User: This nanobody is designed against a bacterial lipocalin family protein.

Target: MKKLLSVLFALFLIACTNPDISGTWTQPVPNMPTMTQGFILNPDGTAKSVNMATLQYETWTLNGNELTMTGRSIGNGQTIEFSETYILEKLSPDTLVLRNGDMELTYTRQ

Starting design: QVQLVESGGALVQPGGSLRLSCAASGWKVDASVASWYRQAPGKEREWVAAIPMEFGLTSYEDSVKGRFTISRDDARNTVYLQMNSLKPEDTAVYYCARHGLVALLKQDYWGQGTQVTVSS

How does it sit?

Expert: All structures and binding outcomes here are computed, not measured. Numbering runs sequentially along each chain, without an antibody scheme.

The binder's S35, Y37, S59 and H99 hydrogen-bond to N31 in a target loop. In CDR1, D30 pairs backbones with target I74. In CDR2, E54 hydrogen-bonds to target A53 and T54, while P52, F55 and L57 cover target M35. CDR3 lies against a largely hydrophobic surface including target M52, L55 and F82.

User: With the start as the running best, what does the binder substitution K106R do?

Expert: Predicted affinity decreases sharply. K106 in CDR3 has no steady target contact, and the mutant cannot be placed reliably, so the contacts leave the drop unexplained.

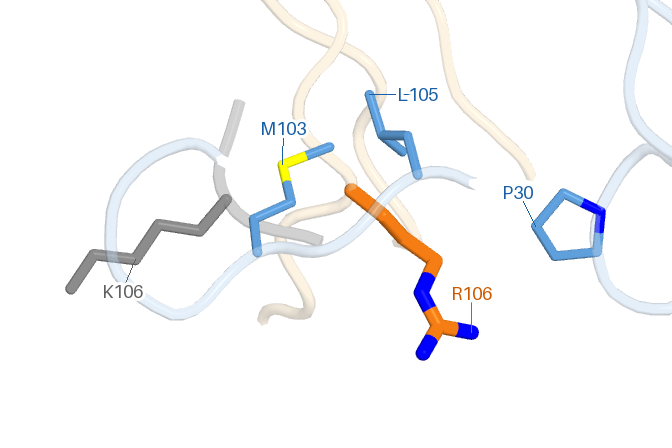
K106R is overlaid on the earlier pose near target P30, M103 and L105, with the old side chain gray, the new orange and the target blue. The close-ups each come from a single predicted structure, whose polar contacts are dashed; the text goes by what most predictions agree on, which may be fewer bonds.

User: What about V29S?

Expert: This mutant is a far poorer predicted binder than the start. The binder's V29, in CDR1, only grazes target L55 and S73 through G75. With serine there is no dependable pose to show why.

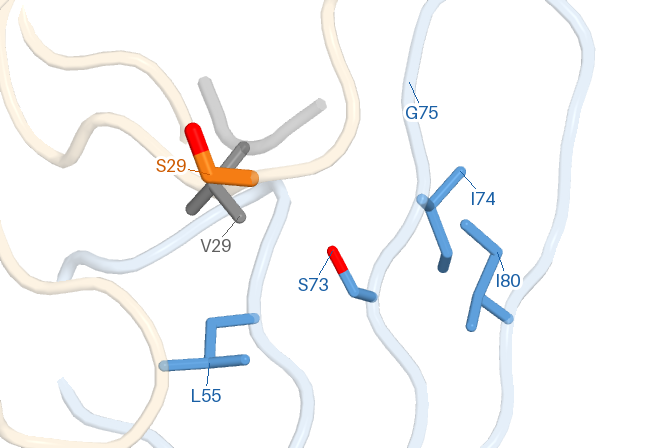
V29S is shown with target L55, S73, I74 and G75.

User: And V102G?

Expert: Computed binding goes up, making this the running best. V102 in CDR3 rests against target M52 and L55, whereas glycine only brushes target Q37, M52 and Y57. The binder's A31 gains a backbone hydrogen bond to target T54, so removing the branched side chain may let the neighbouring loops settle differently.

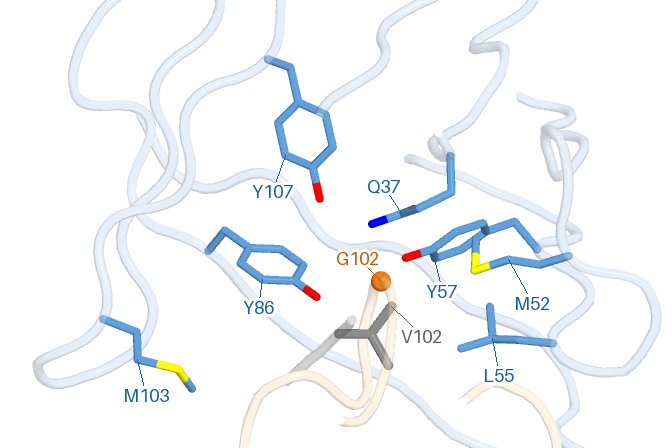
V102G is shown among target Q37, M52, L55 and Y57.

User: What if V29S, P52L and K106R are added together?

Expert: The mutant is predicted to bind more tightly, and all three join G102 in the running best. S29 hydrogen-bonds to target S73, which valine only skimmed, and nearby W27 gains packing on target S73, I74 and G75. In CDR2, L52 keeps proline's contact with target M35 but not M32. R106 touches target M103 more lightly than lysine does in this background.

No single substitution can take the credit. V29S and K106R were each unfavourable alone on the start, so their effects appear to depend on the surrounding sequence.

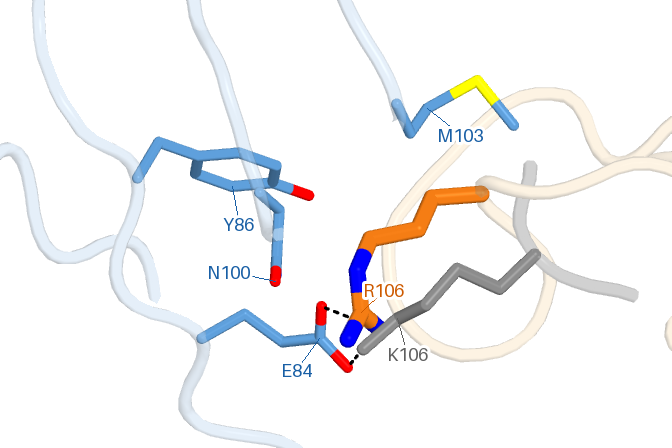
K106R is shown near target E84, Y86, N100 and M103.

User: How does E54V fare on that design?

Expert: It is predicted to bind more weakly. Valine still lies against target M52 and T54, but cannot make glutamate's hydrogen bonds to target T54 and the backbone of A53 and T54. Losing these is the likely cost, though the binder's W27 also sheds some packing.

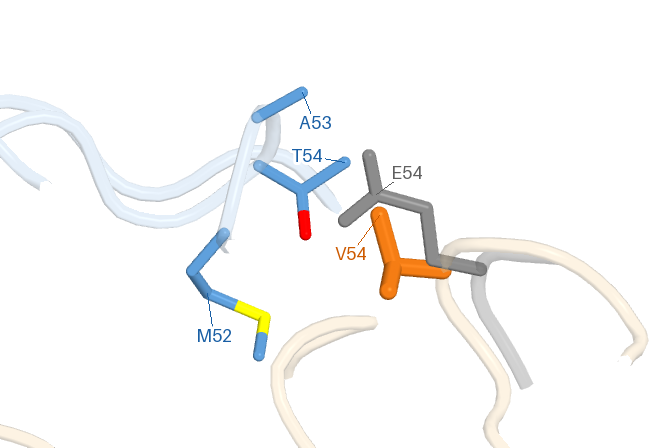
E54V is shown beside target M52, A53 and T54.

User: What about E54H, A103R and D108R together?

Expert: Computed binding goes down steeply, and no reliable pose emerges. The mutant replaces the hydrogen-bonding E54 and puts a long, charged side chain where A103 meets target F82 and E84. D108 in CDR3 has no stable contact to lose. Lost bonds and crowding are both plausible, but cannot be separated.

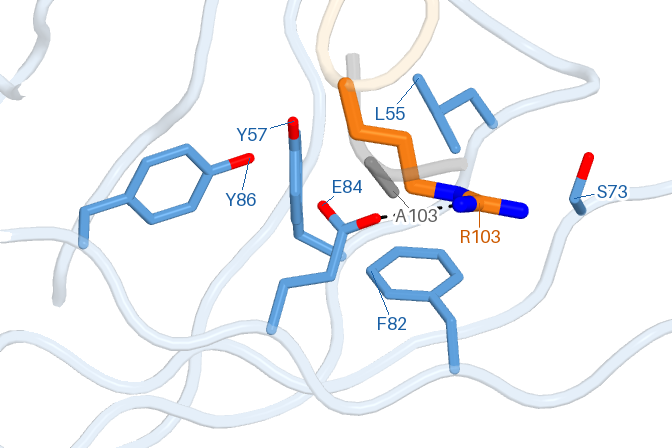
A103R is shown among target Y57, F82, E84 and Y86.

User: And D30S with I51L and L101D?

Expert: Predicted affinity decreases greatly, with no trustworthy placement. In the running best, D30 lies against target T54 and G75, I51 hardly reaches target M32, and L101 covers target V29, P30 and Q37. A charge on that mostly nonpolar patch could be costly, although L101D is not isolated here.

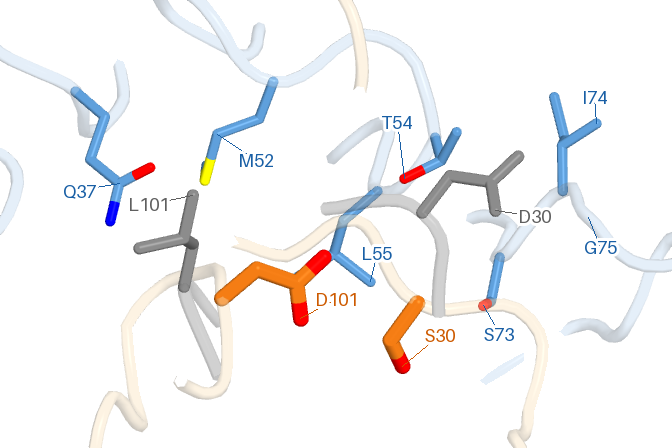
L101D and D30S are shown with target Q37, M52, T54 and G75.

User: What do S35R, E54F and L57Y do?

Expert: They make a much poorer predicted binder, whose pose is uncertain. Beforehand, S35 hydrogen-bonds to target N31, E54 holds target A53 and T54, and L57 leans on target M32. All three replacements are bulkier, so crowding may compound the loss of polar contacts.

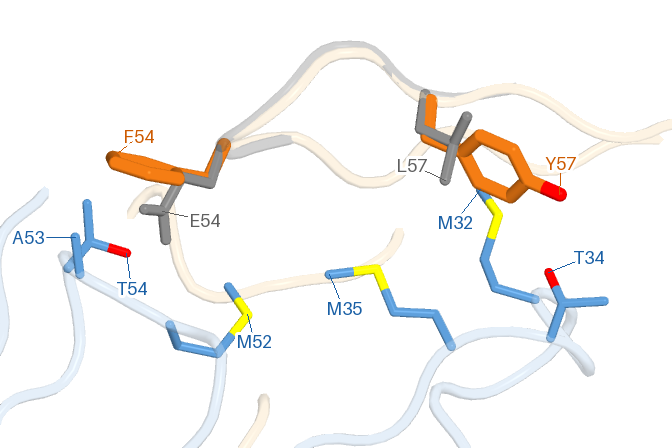
E54F and L57Y are overlaid on the earlier pose near target M32, M35, M52 and T54.

User: How about Q107I?

Expert: The mutant is predicted to bind far more weakly. Isoleucine at this CDR3 position presses against target M103, which glutamine only grazes, but the pose shifts and the binder's W27 leaves target S73, I74 and G75. The local gain may come at the expense of the overall fit.

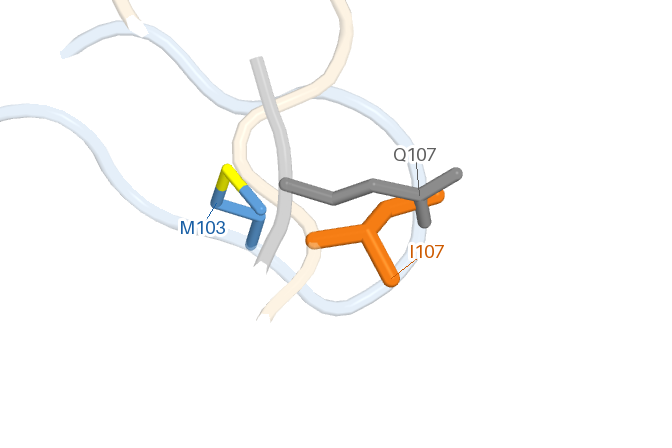
Q107I is shown next to target M103.

User: What happens with G102P?

Expert: Predicted affinity is about the same, so the running best keeps glycine. Proline reaches target L105, whereas glycine only brushes target L55 and Y57, and the binder's L57 gains target M35. Meanwhile, CDR3 residues H99, L101 and A103 lose contact with target P30, V29 and E84, respectively. The gains and losses seem to cancel.

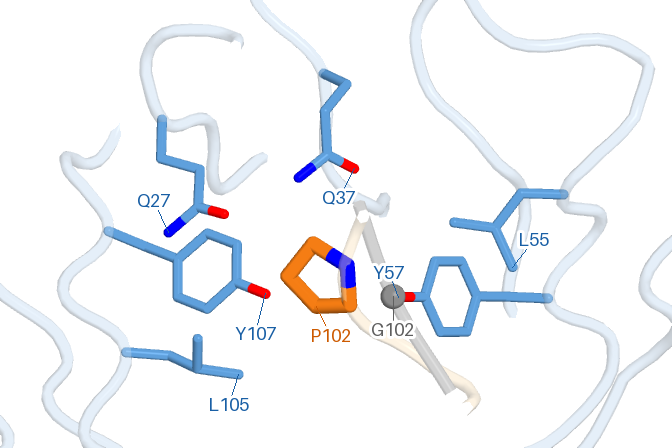
G102P is shown among target L55, Y57, L105 and Y107.

User: And H99W?

Expert: Computed binding hardly moves, and H99 stays. Either ring rests on target P30, suggesting this CDR3 position has room for the larger one. The binder's K28, A31 and L57 pick up target I80, T54 and M35, respectively, perhaps offsetting packing lost by W27.

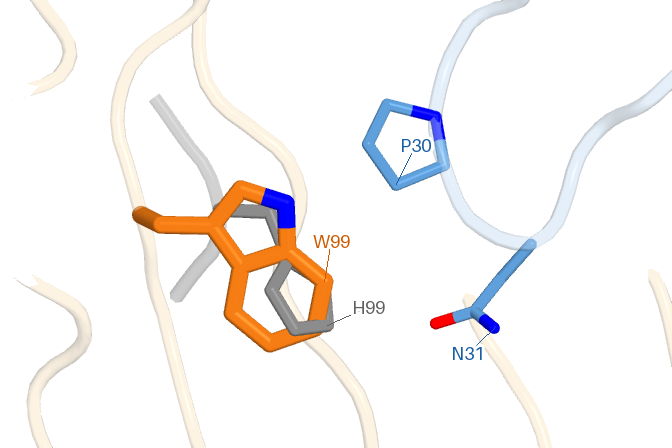
H99W is shown beside target P30 and N31.

User: What does D30F do?

Expert: Predicted affinity decreases. Phenylalanine keeps the packing on target T54 and G75 and adds N76, but the backbone hydrogen bond with target I74 disappears, as does W27's packing on target S73 through G75. The ring probably displaces CDR1: a side chain can affect a bond made entirely by backbones.

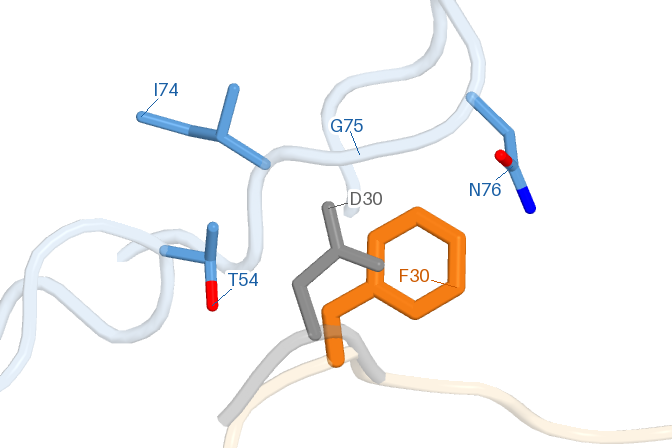
D30F is shown with target T54, I74, G75 and N76.

User: What about S29R, D30F and S35E together?

Expert: This is a far poorer predicted binder than the running best. R29 only skims target L55, S73 and F82, giving up serine's hydrogen bond. F30 lacks the pairing with target I74, and the binder's W27 again loses packing. Since E35 still hydrogen-bonds to target N31, the contacts point toward binder positions 29 and 30, without clearing S35E.

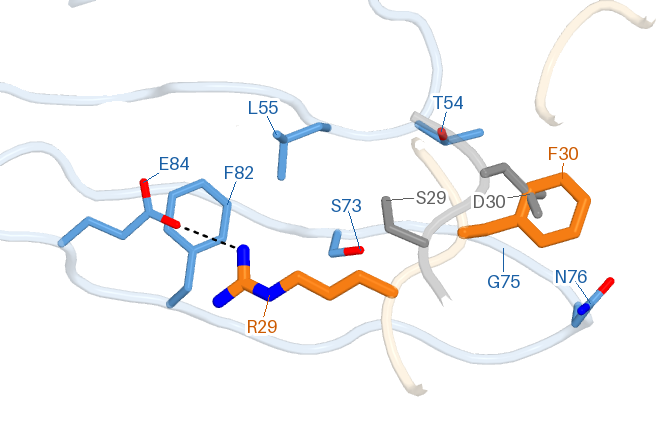
D30F and S29R are shown near target S73, G75, N76 and F82.

User: How does L57W compare?

Expert: It is predicted to bind about as tightly, so L57 is retained. Tryptophan trades leucine's contact with target M32 for M35. CDR1 also rearranges: W27 loses packing, while K28 gains target I80 and a backbone hydrogen bond to target S73, and S29 bonds to the backbone of target T54. These exchanges apparently balance.

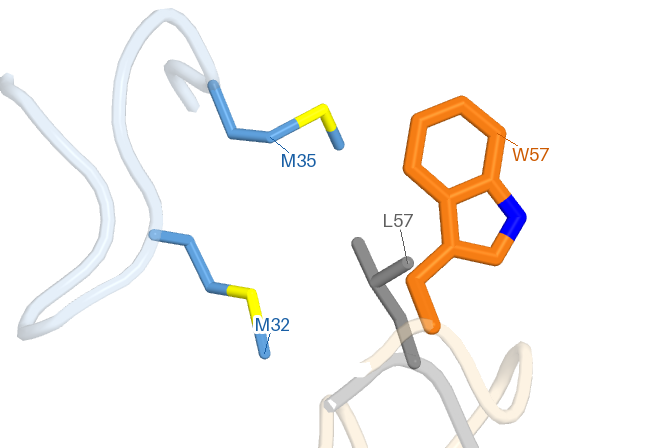
L57W is shown with target M32 and M35.

User: And E54R?

Expert: Computed binding goes down sharply, and the mutant has no convincing pose. Glutamate can accept hydrogen bonds from the target loop at A53 and T54. Arginine is a longer, positively charged donor, so it probably cannot fill that role.

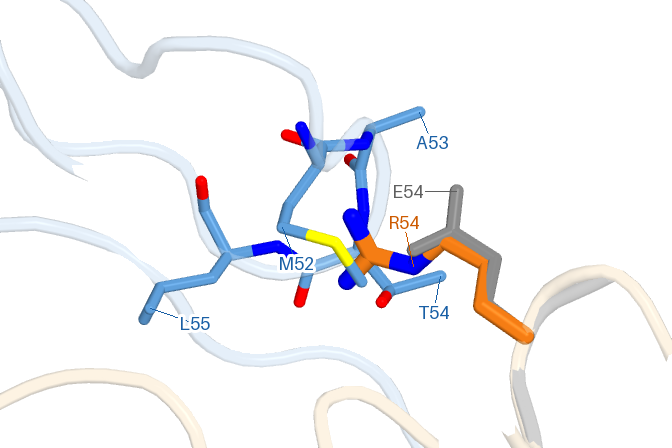
E54R is overlaid on the earlier pose beside target M52, A53, T54 and L55.

User: What does K28I do?

Expert: Predicted affinity increases, and this mutant becomes the running best. Lysine and isoleucine alike only graze target G75 and N76, so direct contacts do not explain it. Next door, W27 gains hydrogen bonds to the backbone of target G75 and Q78, suggesting that isoleucine helps position CDR1. The binder's L57 also gains target M35, while H99, A103 and L104 lose some packing.

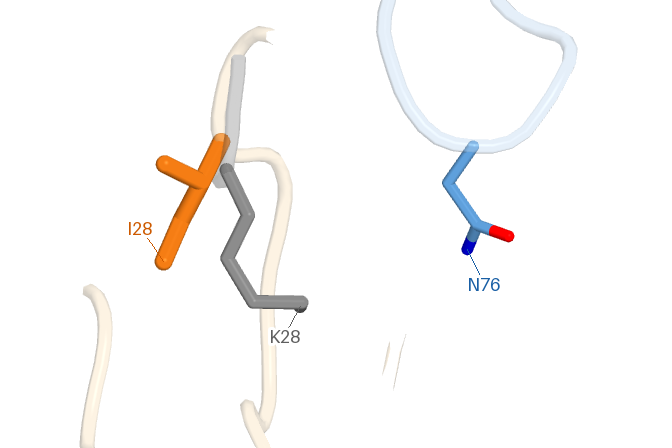
K28I is shown near target N76.

User: Which design is best overall?

Expert: The one carrying K28I, V29S, P52L, V102G and K106R. It is a far better predicted binder than the start, with a confidently modelled interface.

Final design: QVQLVESGGALVQPGGSLRLSCAASGWISDASVASWYRQAPGKEREWVAAILMEFGLTSYEDSVKGRFTISRDDARNTVYLQMNSLKPEDTAVYYCARHGLGALLRQDYWGQGTQVTVSS

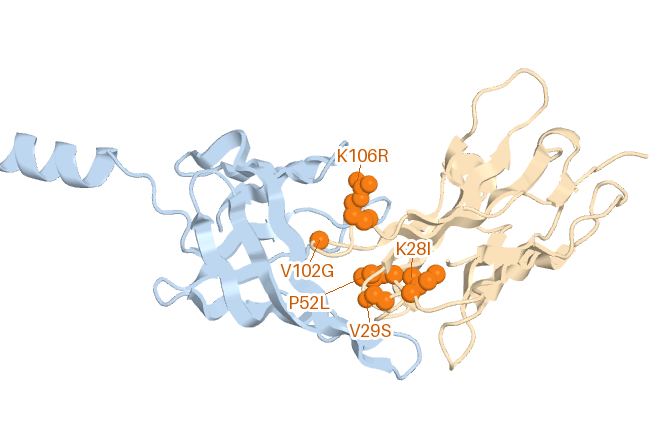
The final complex is shown with the target pale blue, the binder pale orange and side chains that differ from the start as orange spheres.

User: So what does this target want from a binder?

Expert: The predictions favor a CDR1 fitted closely to target S73 through I80. That means the large ring of W27, isoleucine beside it at 28, a small hydrogen-bonding serine at 29, and D30 pairing backbones with target I74.

In CDR2, they favor glutamate at 54 to hydrogen-bond with target A53 and T54, and hydrophobic residues at 52, 55 and 57 against target methionines M32, M35 and M52. The binder's hydroxyl-bearing S35, Y37 and S59 surround target N31. In CDR3, leucines at 101, 104 and 105 and a small alanine at 103 supply nonpolar packing, with glycine or proline preferred to valine at 102. Binder positions 57 and 99 tolerate tryptophan without a predicted gain.

The predictions argue against replacing E54, and against phenylalanine at 30 or isoleucine at 107. Charges at 101 and 103 are suspect, though they appear only in combinations. Avoid assuming that effects simply add: S29 and R106 belong to the best design, yet each alone sharply lowers the start's predicted affinity.